Side-chain choices in an antibody against YggU

The target is YggU, a small bacterial protein of the UPF0235 family. Its modelled binding site spans two helical segments and the neighbouring loops and strands. The binder is an antibody Fv.

Target sequence: MTRCEDGLVLRLYIQPKASRDSIVGLHGDEVKVAITAPPVDGQANSHLIKFLGKQFRVAKSQIVIEKGELGRHKQVKIIHPQQIPPEITALTE

Starting Fv: VH: QVQLVQSGAEVKKPGASVKVSCKAFGYTSTNYYMHWVRQAPGQGLEWVGWILFGDGDTNYAQKFQGRVTMTRDTSISTAYMELSRLRSDDTAVYYCAREELTEGYKMIWGQGTMVTVSS VL: DIQMTQSPSSVSASVGDRVTIACRASESVGYSLNWYQQRPGKAPQLLIYAASYLQSGVPSRFSGSGSGTDFTLTINSLQPEDFATYYCQQDYSEPRTFGGGTKLEIK

This is the structural model for those sequences.
């Protein structure tokens, strides 16, 4: 996880088909994010972006998948987050 | 590169319905939001709503709730917007716009479909 | 609904001029503010997202700034292809709403 001038860059490990959406914690050097969406035709990506938008209180246009569009390992930039989830705040300490 | 091609212009009478199509050409492997935006002659832009192409979920502006239906056919990469109970102030160009959520933020617009409602 | 107010409604300028266009939201939209360019008879095209990020392929003479309720689009060294109508648009909440537009005309 990297802070930058205008946001936060996260390396994520995505676990689809979870019982609830959540930011789980560390998975190696990545942040594990569980989502309820199935891993079908990119449904996981649109659901992930919607979930992250709520968690950081930003619009979808402020969430950019930089790497890993088709895989479970993603690099995502959150532009100007209005809120940082406690799970992420704990990782920056 | 994705291109969006919309159906041709329509002339309708008040009380009728219109269904505009928006077909995507080019490579796409991700689920995406298809927005519909209209523009009355000489006026600004008005958001109608979106459809999430992969699962068919929709969200409509309250102004259009009950009159608009957005659907899609994934087998031919085509989205549709149907507007019912037309009235003269529905005369506008209707645009589809595809929100790309990867490799930076992008919006890809169709060419627009003129819908004229006159008696 | 969040109302977006643009000013001026039109501006007349010459090639090479610097132009600024203002956009004000009726309530805070954070950085969730986009700018569109629309040439006559054409669909809108995204110029700037997240207040200040240029869309791929947009010339660097375009810039955006602001946050919360007050935003500015700046065009440095106007070119002939820049004569168009410009719209701001918030995507903070639905319905997404556009400003009334600013028509940029050649003097």

All structures and outcomes here are computational predictions rather than measurements. Numbering runs sequentially along each chain, not by an antibody scheme. Binder residues are labelled heavy or light, and each mutant is compared with the reference, the best design up to that point.

The first mutant has tryptophan in place of light Arg96, in CDR-L3, and predicted affinity rises sharply. The arginine holds its positive charge close to target Lys60, whereas tryptophan makes no consistent target contact. Meanwhile heavy Glu99 gains a salt bridge to that lysine, heavy Asn31 meets target Gly42, and light Asp91 meets target Ala59. The benefit probably comes from removing repulsion and letting the lysine pair with an acid. This mutant becomes the reference.

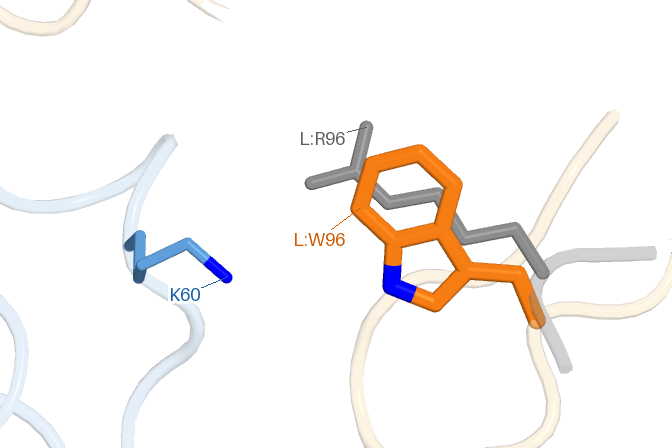
Tryptophan (orange) in place of light Arg96 (gray), with target Lys60 (blue). Each close-up shows one of several predicted models, with close polar atoms joined by dashes; some don't hold up in repeat predictions, and the text doesn't count them.

With serine in place of light Tyr49, a framework residue, predicted affinity falls steeply. The tyrosine rests against target Ser61, and without it the Fv cannot be placed on the target with confidence. Serine is presumably too small to supply the surface that the ring offers. Tyrosine stays.

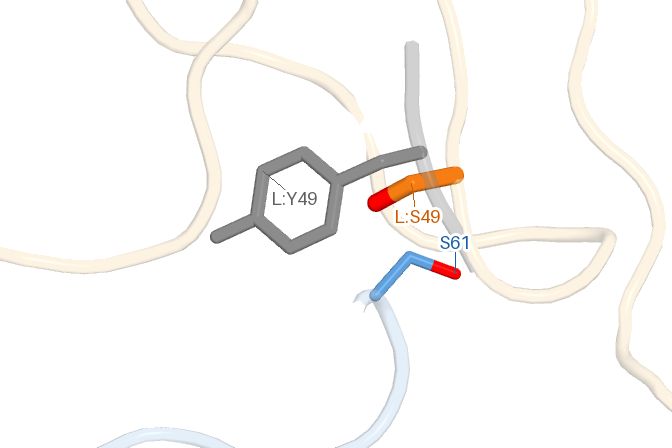
Serine in place of light Tyr49, with target Ser61.

Valine in place of light Asp91, in CDR-L3, brings a large fall in predicted affinity. Aspartate touches target Ala59 and hydrogen-bonds to target Ser61. Valine keeps only the alanine contact, and heavy Asn31 loses touch with target Gln43. A branched, nonpolar side chain seems a poor match for this polar spot, and the reference is unchanged.

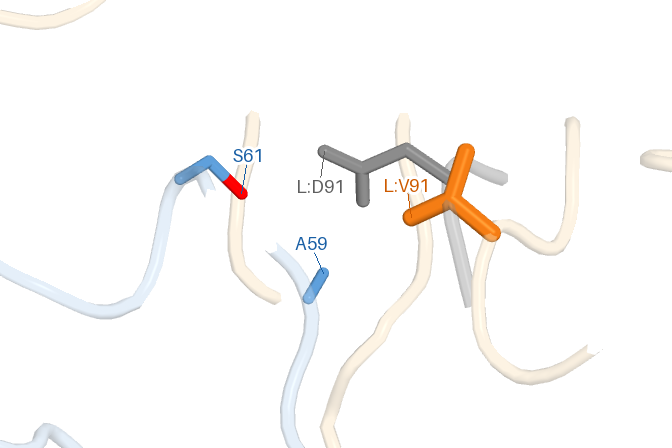
Valine in place of light Asp91, with target Ala59 and Ser61.

Next comes arginine in place of heavy Leu52, in CDR-H2, and predicted affinity rises. Leucine only grazes target Ser46, while the longer arginine lies against this helical residue. Heavy Tyr33 now also contacts the serine and hydrogen-bonds to its backbone, and heavy Asn31 trades target Gln43 for Asn45. A polar side chain with more reach may help seat the heavy chain along the helix. The swap is carried forward.

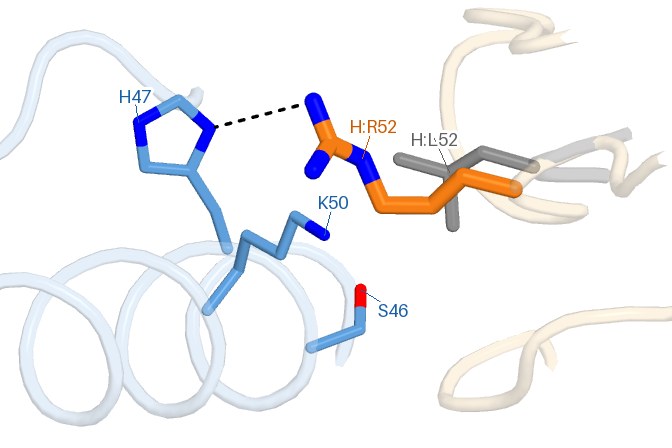
Arginine in place of heavy Leu52, with target Ser46, His47 and Lys50.

Proline in place of heavy Glu103, in CDR-H3, gives a rise in predicted affinity. The glutamate sits near another negative charge, target Glu69, which the neutral proline merely brushes. Relief of that repulsion is a likely cause, though proline may also stiffen the loop. Heavy Thr102 shifts its packing from target Glu69 to Ile65, heavy Thr30 gains a hydrogen bond to target Gln43, and heavy Asn31 exchanges simple contact with target Gly42 for a hydrogen bond to its backbone. Light Asp91 loses its bond to target Ser61, so that bond alone may not explain the earlier valine result. This mutant is the new reference.

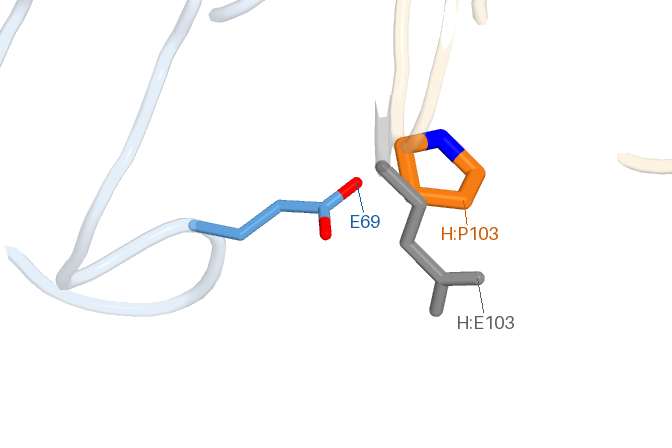
Proline in place of heavy Glu103, with target Glu69.

When histidine stands in place of light Ser32, in CDR-L1, predicted affinity falls sharply. Serine hydrogen-bonds to target Gln62 and to the backbone of target Ala59, whereas the mutant has no reliable binding orientation. The ring may be too bulky for a space that suits a small hydroxyl group. Serine is kept.

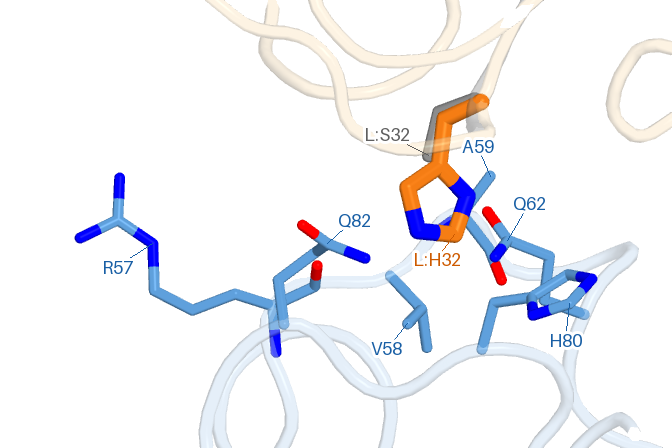
Histidine in place of light Ser32, overlaid on the reference pose, with nearby target residues including Ala59 and Gln62.

One position earlier, asparagine in place of light Tyr31 makes predicted affinity fall a long way. The tyrosine lies against target His80, but with asparagine the arrangement of the complex is uncertain. A short amide probably cannot replace a broad ring against the histidine, and the swap is dropped.

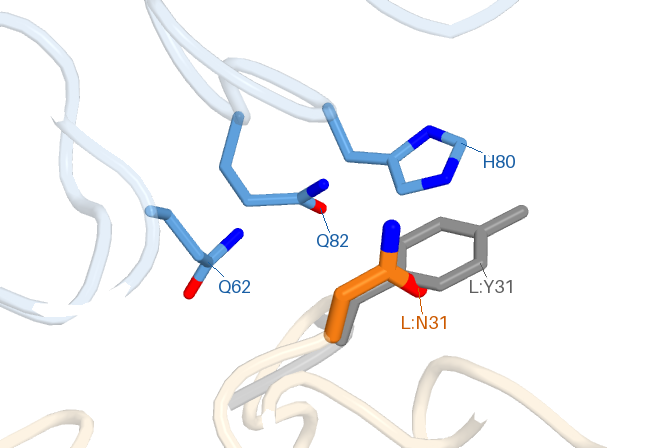
Asparagine in place of light Tyr31, overlaid on the reference pose, with target Gln62, His80 and Gln82.

With glutamine in place of heavy Tyr105, in CDR-H3, predicted affinity falls far below that of the reference. Tyrosine presses against target Ser61, while glutamine finds no lasting partner. Other contacts rearrange: heavy Asp55 reaches target Gln43, for example, but heavy Asn31 and Tyr33 lose packing against target Ser46 and Lys50, respectively. The ring, which is retained, appears to help position the wider interface.

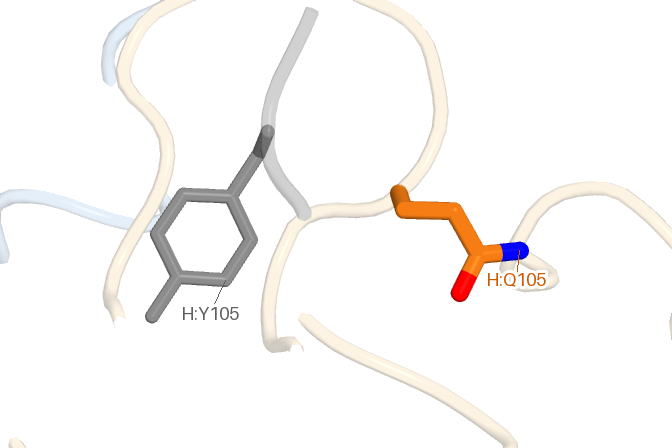
Glutamine in place of heavy Tyr105, with the reference binder overlaid on the mutant pose and no target residue near enough to draw.

Phenylalanine in place of light Tyr31 leaves predicted affinity about level. Both rings contact target His80. Read alongside the asparagine mutant, this suggests that the aromatic ring does the work and the hydroxyl is dispensable. The reference keeps tyrosine.

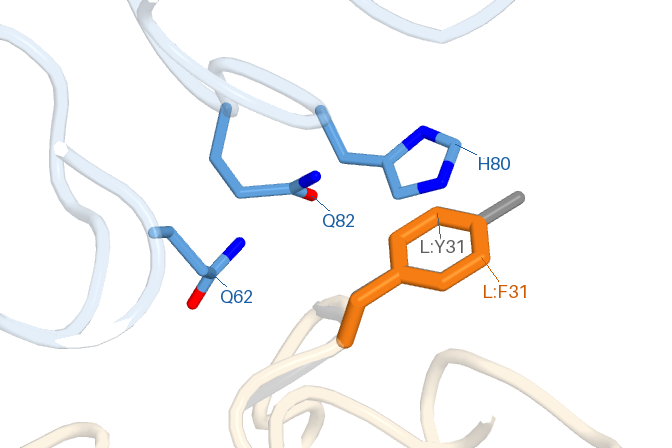
Phenylalanine in place of light Tyr31, with target Gln62, His80 and Gln82.

With histidine in place of heavy Arg52, predicted affinity hardly moves. Arginine lies against target Ser46 and His47 and hydrogen-bonds to the latter, while the new histidine bonds to the serine instead. Heavy Asn31 regains packing against target Gly42, but heavy Thr30 loses its bond to target Gln43 and heavy Tyr33 parts from target Ser46. The two arrangements seem comparable, so polar contact with the helix may matter more than a full positive charge. Arginine remains.

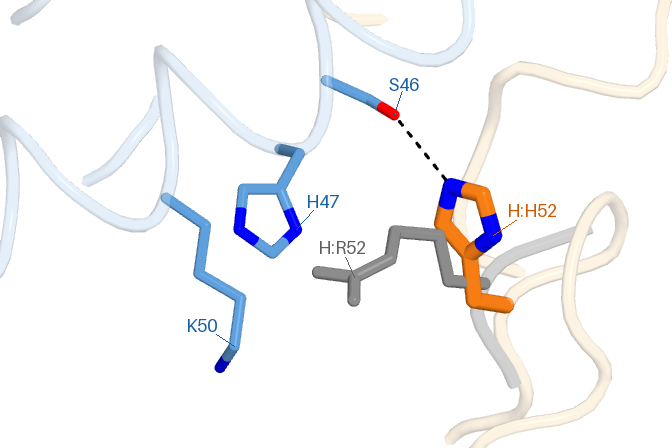
Histidine in place of heavy Arg52, with target Ser46, His47 and Lys50.

Threonine in place of light Ser32 causes a steep fall in predicted affinity. It retains the hydroxyl group of serine, the partner of target Ala59 and Gln62, yet no dependable model of the complex emerges. Like the histidine result here, this points to tight space, where even an added methyl group may be too much. The reference stands.

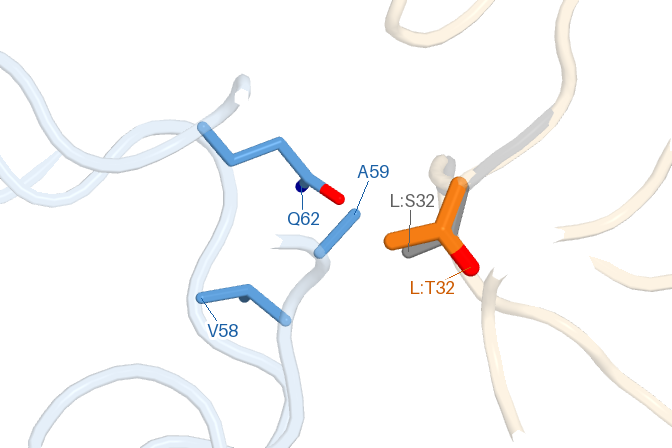
Threonine in place of light Ser32, overlaid on the reference pose, with target Val58, Ala59 and Gln62.

The next mutant has aspartate in place of heavy Glu99, in CDR-H3, and its predicted affinity falls sharply. Glutamate forms the salt bridge to target Lys60, while the mutant's placement is too uncertain to assign contacts. Aspartate has the same charge but is one methylene shorter, so it may not reach the lysine. Glutamate stays.

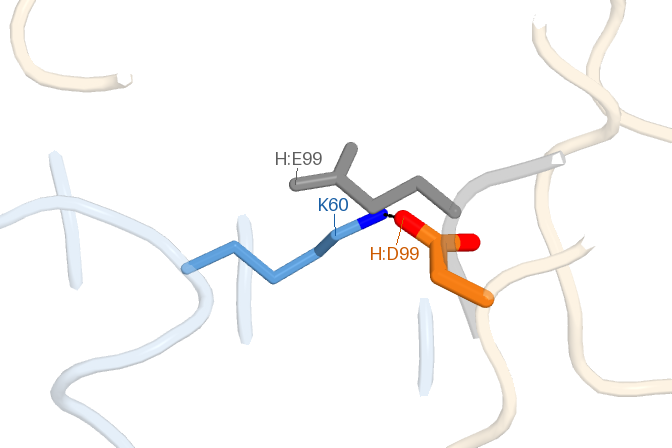
Aspartate in place of heavy Glu99, with target Lys60.

For valine in place of heavy Glu99, the fall in predicted affinity is also large. The salt bridge disappears, and valine holds no stable target contact. Among other shifts, heavy Arg52 comes near the like charge of target Lys50, and light Ser32 loses its bond to the backbone of target Ala59. Together, the aspartate and valine mutants suggest that both charge and length matter, and neither is kept.

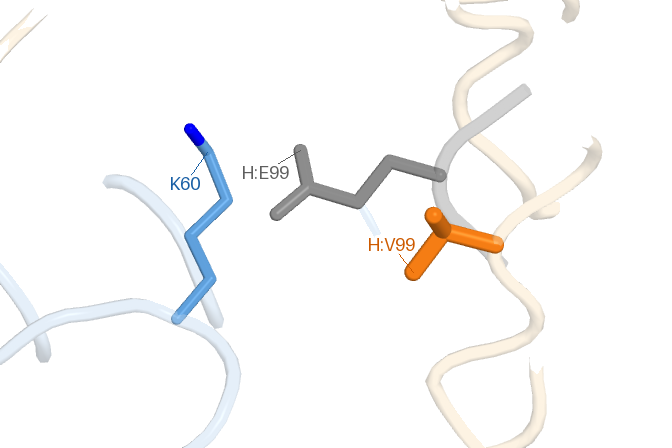
Valine in place of heavy Glu99, with target Lys60.

With glutamine in place of light Tyr49, predicted affinity falls by a wide margin. Ring packing against target Ser61 gives way to a hydrogen bond with that residue's backbone. Other contacts appear, including heavy Tyr105 with target Lys60, but heavy Thr30 loses its bond to target Gln43 and heavy Arg52 leaves target Ser46. As with serine here, a polar group apparently cannot substitute for the ring, so tyrosine is retained.

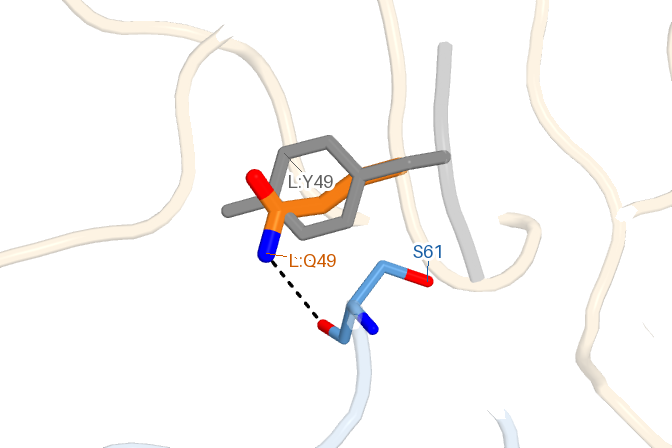
Glutamine in place of light Tyr49, with target Ser61.

Leucine in place of heavy Tyr105 makes predicted affinity fall steeply. The ring that meets target Ser61 is gone, and no convincing bound arrangement is found. Since glutamine also fares poorly, the position seems to need the size or flat shape of tyrosine, though its hydroxyl could contribute too. The swap is set aside.

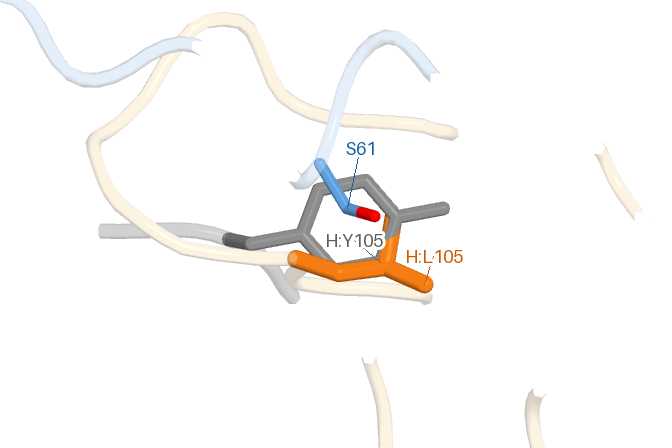
Leucine in place of heavy Tyr105, overlaid on the reference pose, with target Ser61.

The best design overall carries light Trp96, heavy Arg52 and heavy Pro103. Its predicted affinity is far above that of the starting Fv, and its interface is modelled with confidence.

Final Fv: VH: QVQLVQSGAEVKKPGASVKVSCKAFGYTSTNYYMHWVRQAPGQGLEWVGWIRFGDGDTNYAQKFQGRVTMTRDTSISTAYMELSRLRSDDTAVYYCAREELTPGYKMIWGQGTMVTVSS VL: DIQMTQSPSSVSASVGDRVTIACRASESVGYSLNWYQQRPGKAPQLLIYAASYLQSGVPSRFSGSGSGTDFTLTINSLQPEDFATYYCQQDYSEPWTFGGGTKLEIK

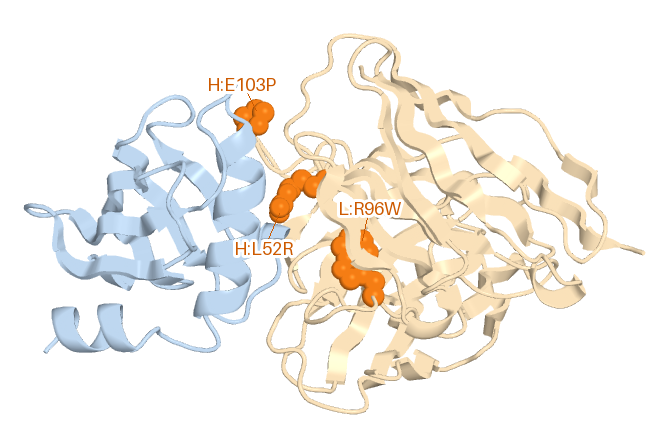
The whole final complex, with the target pale blue, the binder pale orange and the side chains that differ from the start as orange spheres.

Against YggU, the predictions favor a binder that complements the site's charges: glutamate at heavy 99 to reach target Lys60, no positive charge beside that lysine at light 96, and no acid at heavy 103 near target Glu69. They favor aromatic rings, with tyrosines at light 49 and heavy 105 against target Ser61, and tyrosine or phenylalanine at light 31 against target His80. The preferred polar residues are a small serine at light 32 for target Ala59 and Gln62, aspartate over valine at light 91, and arginine or histidine at heavy 52 along the helix bearing target Ser46. The changes to avoid, by these predictions, are facing like charges, removing those rings, enlarging light Ser32 and shortening or neutralizing heavy Glu99.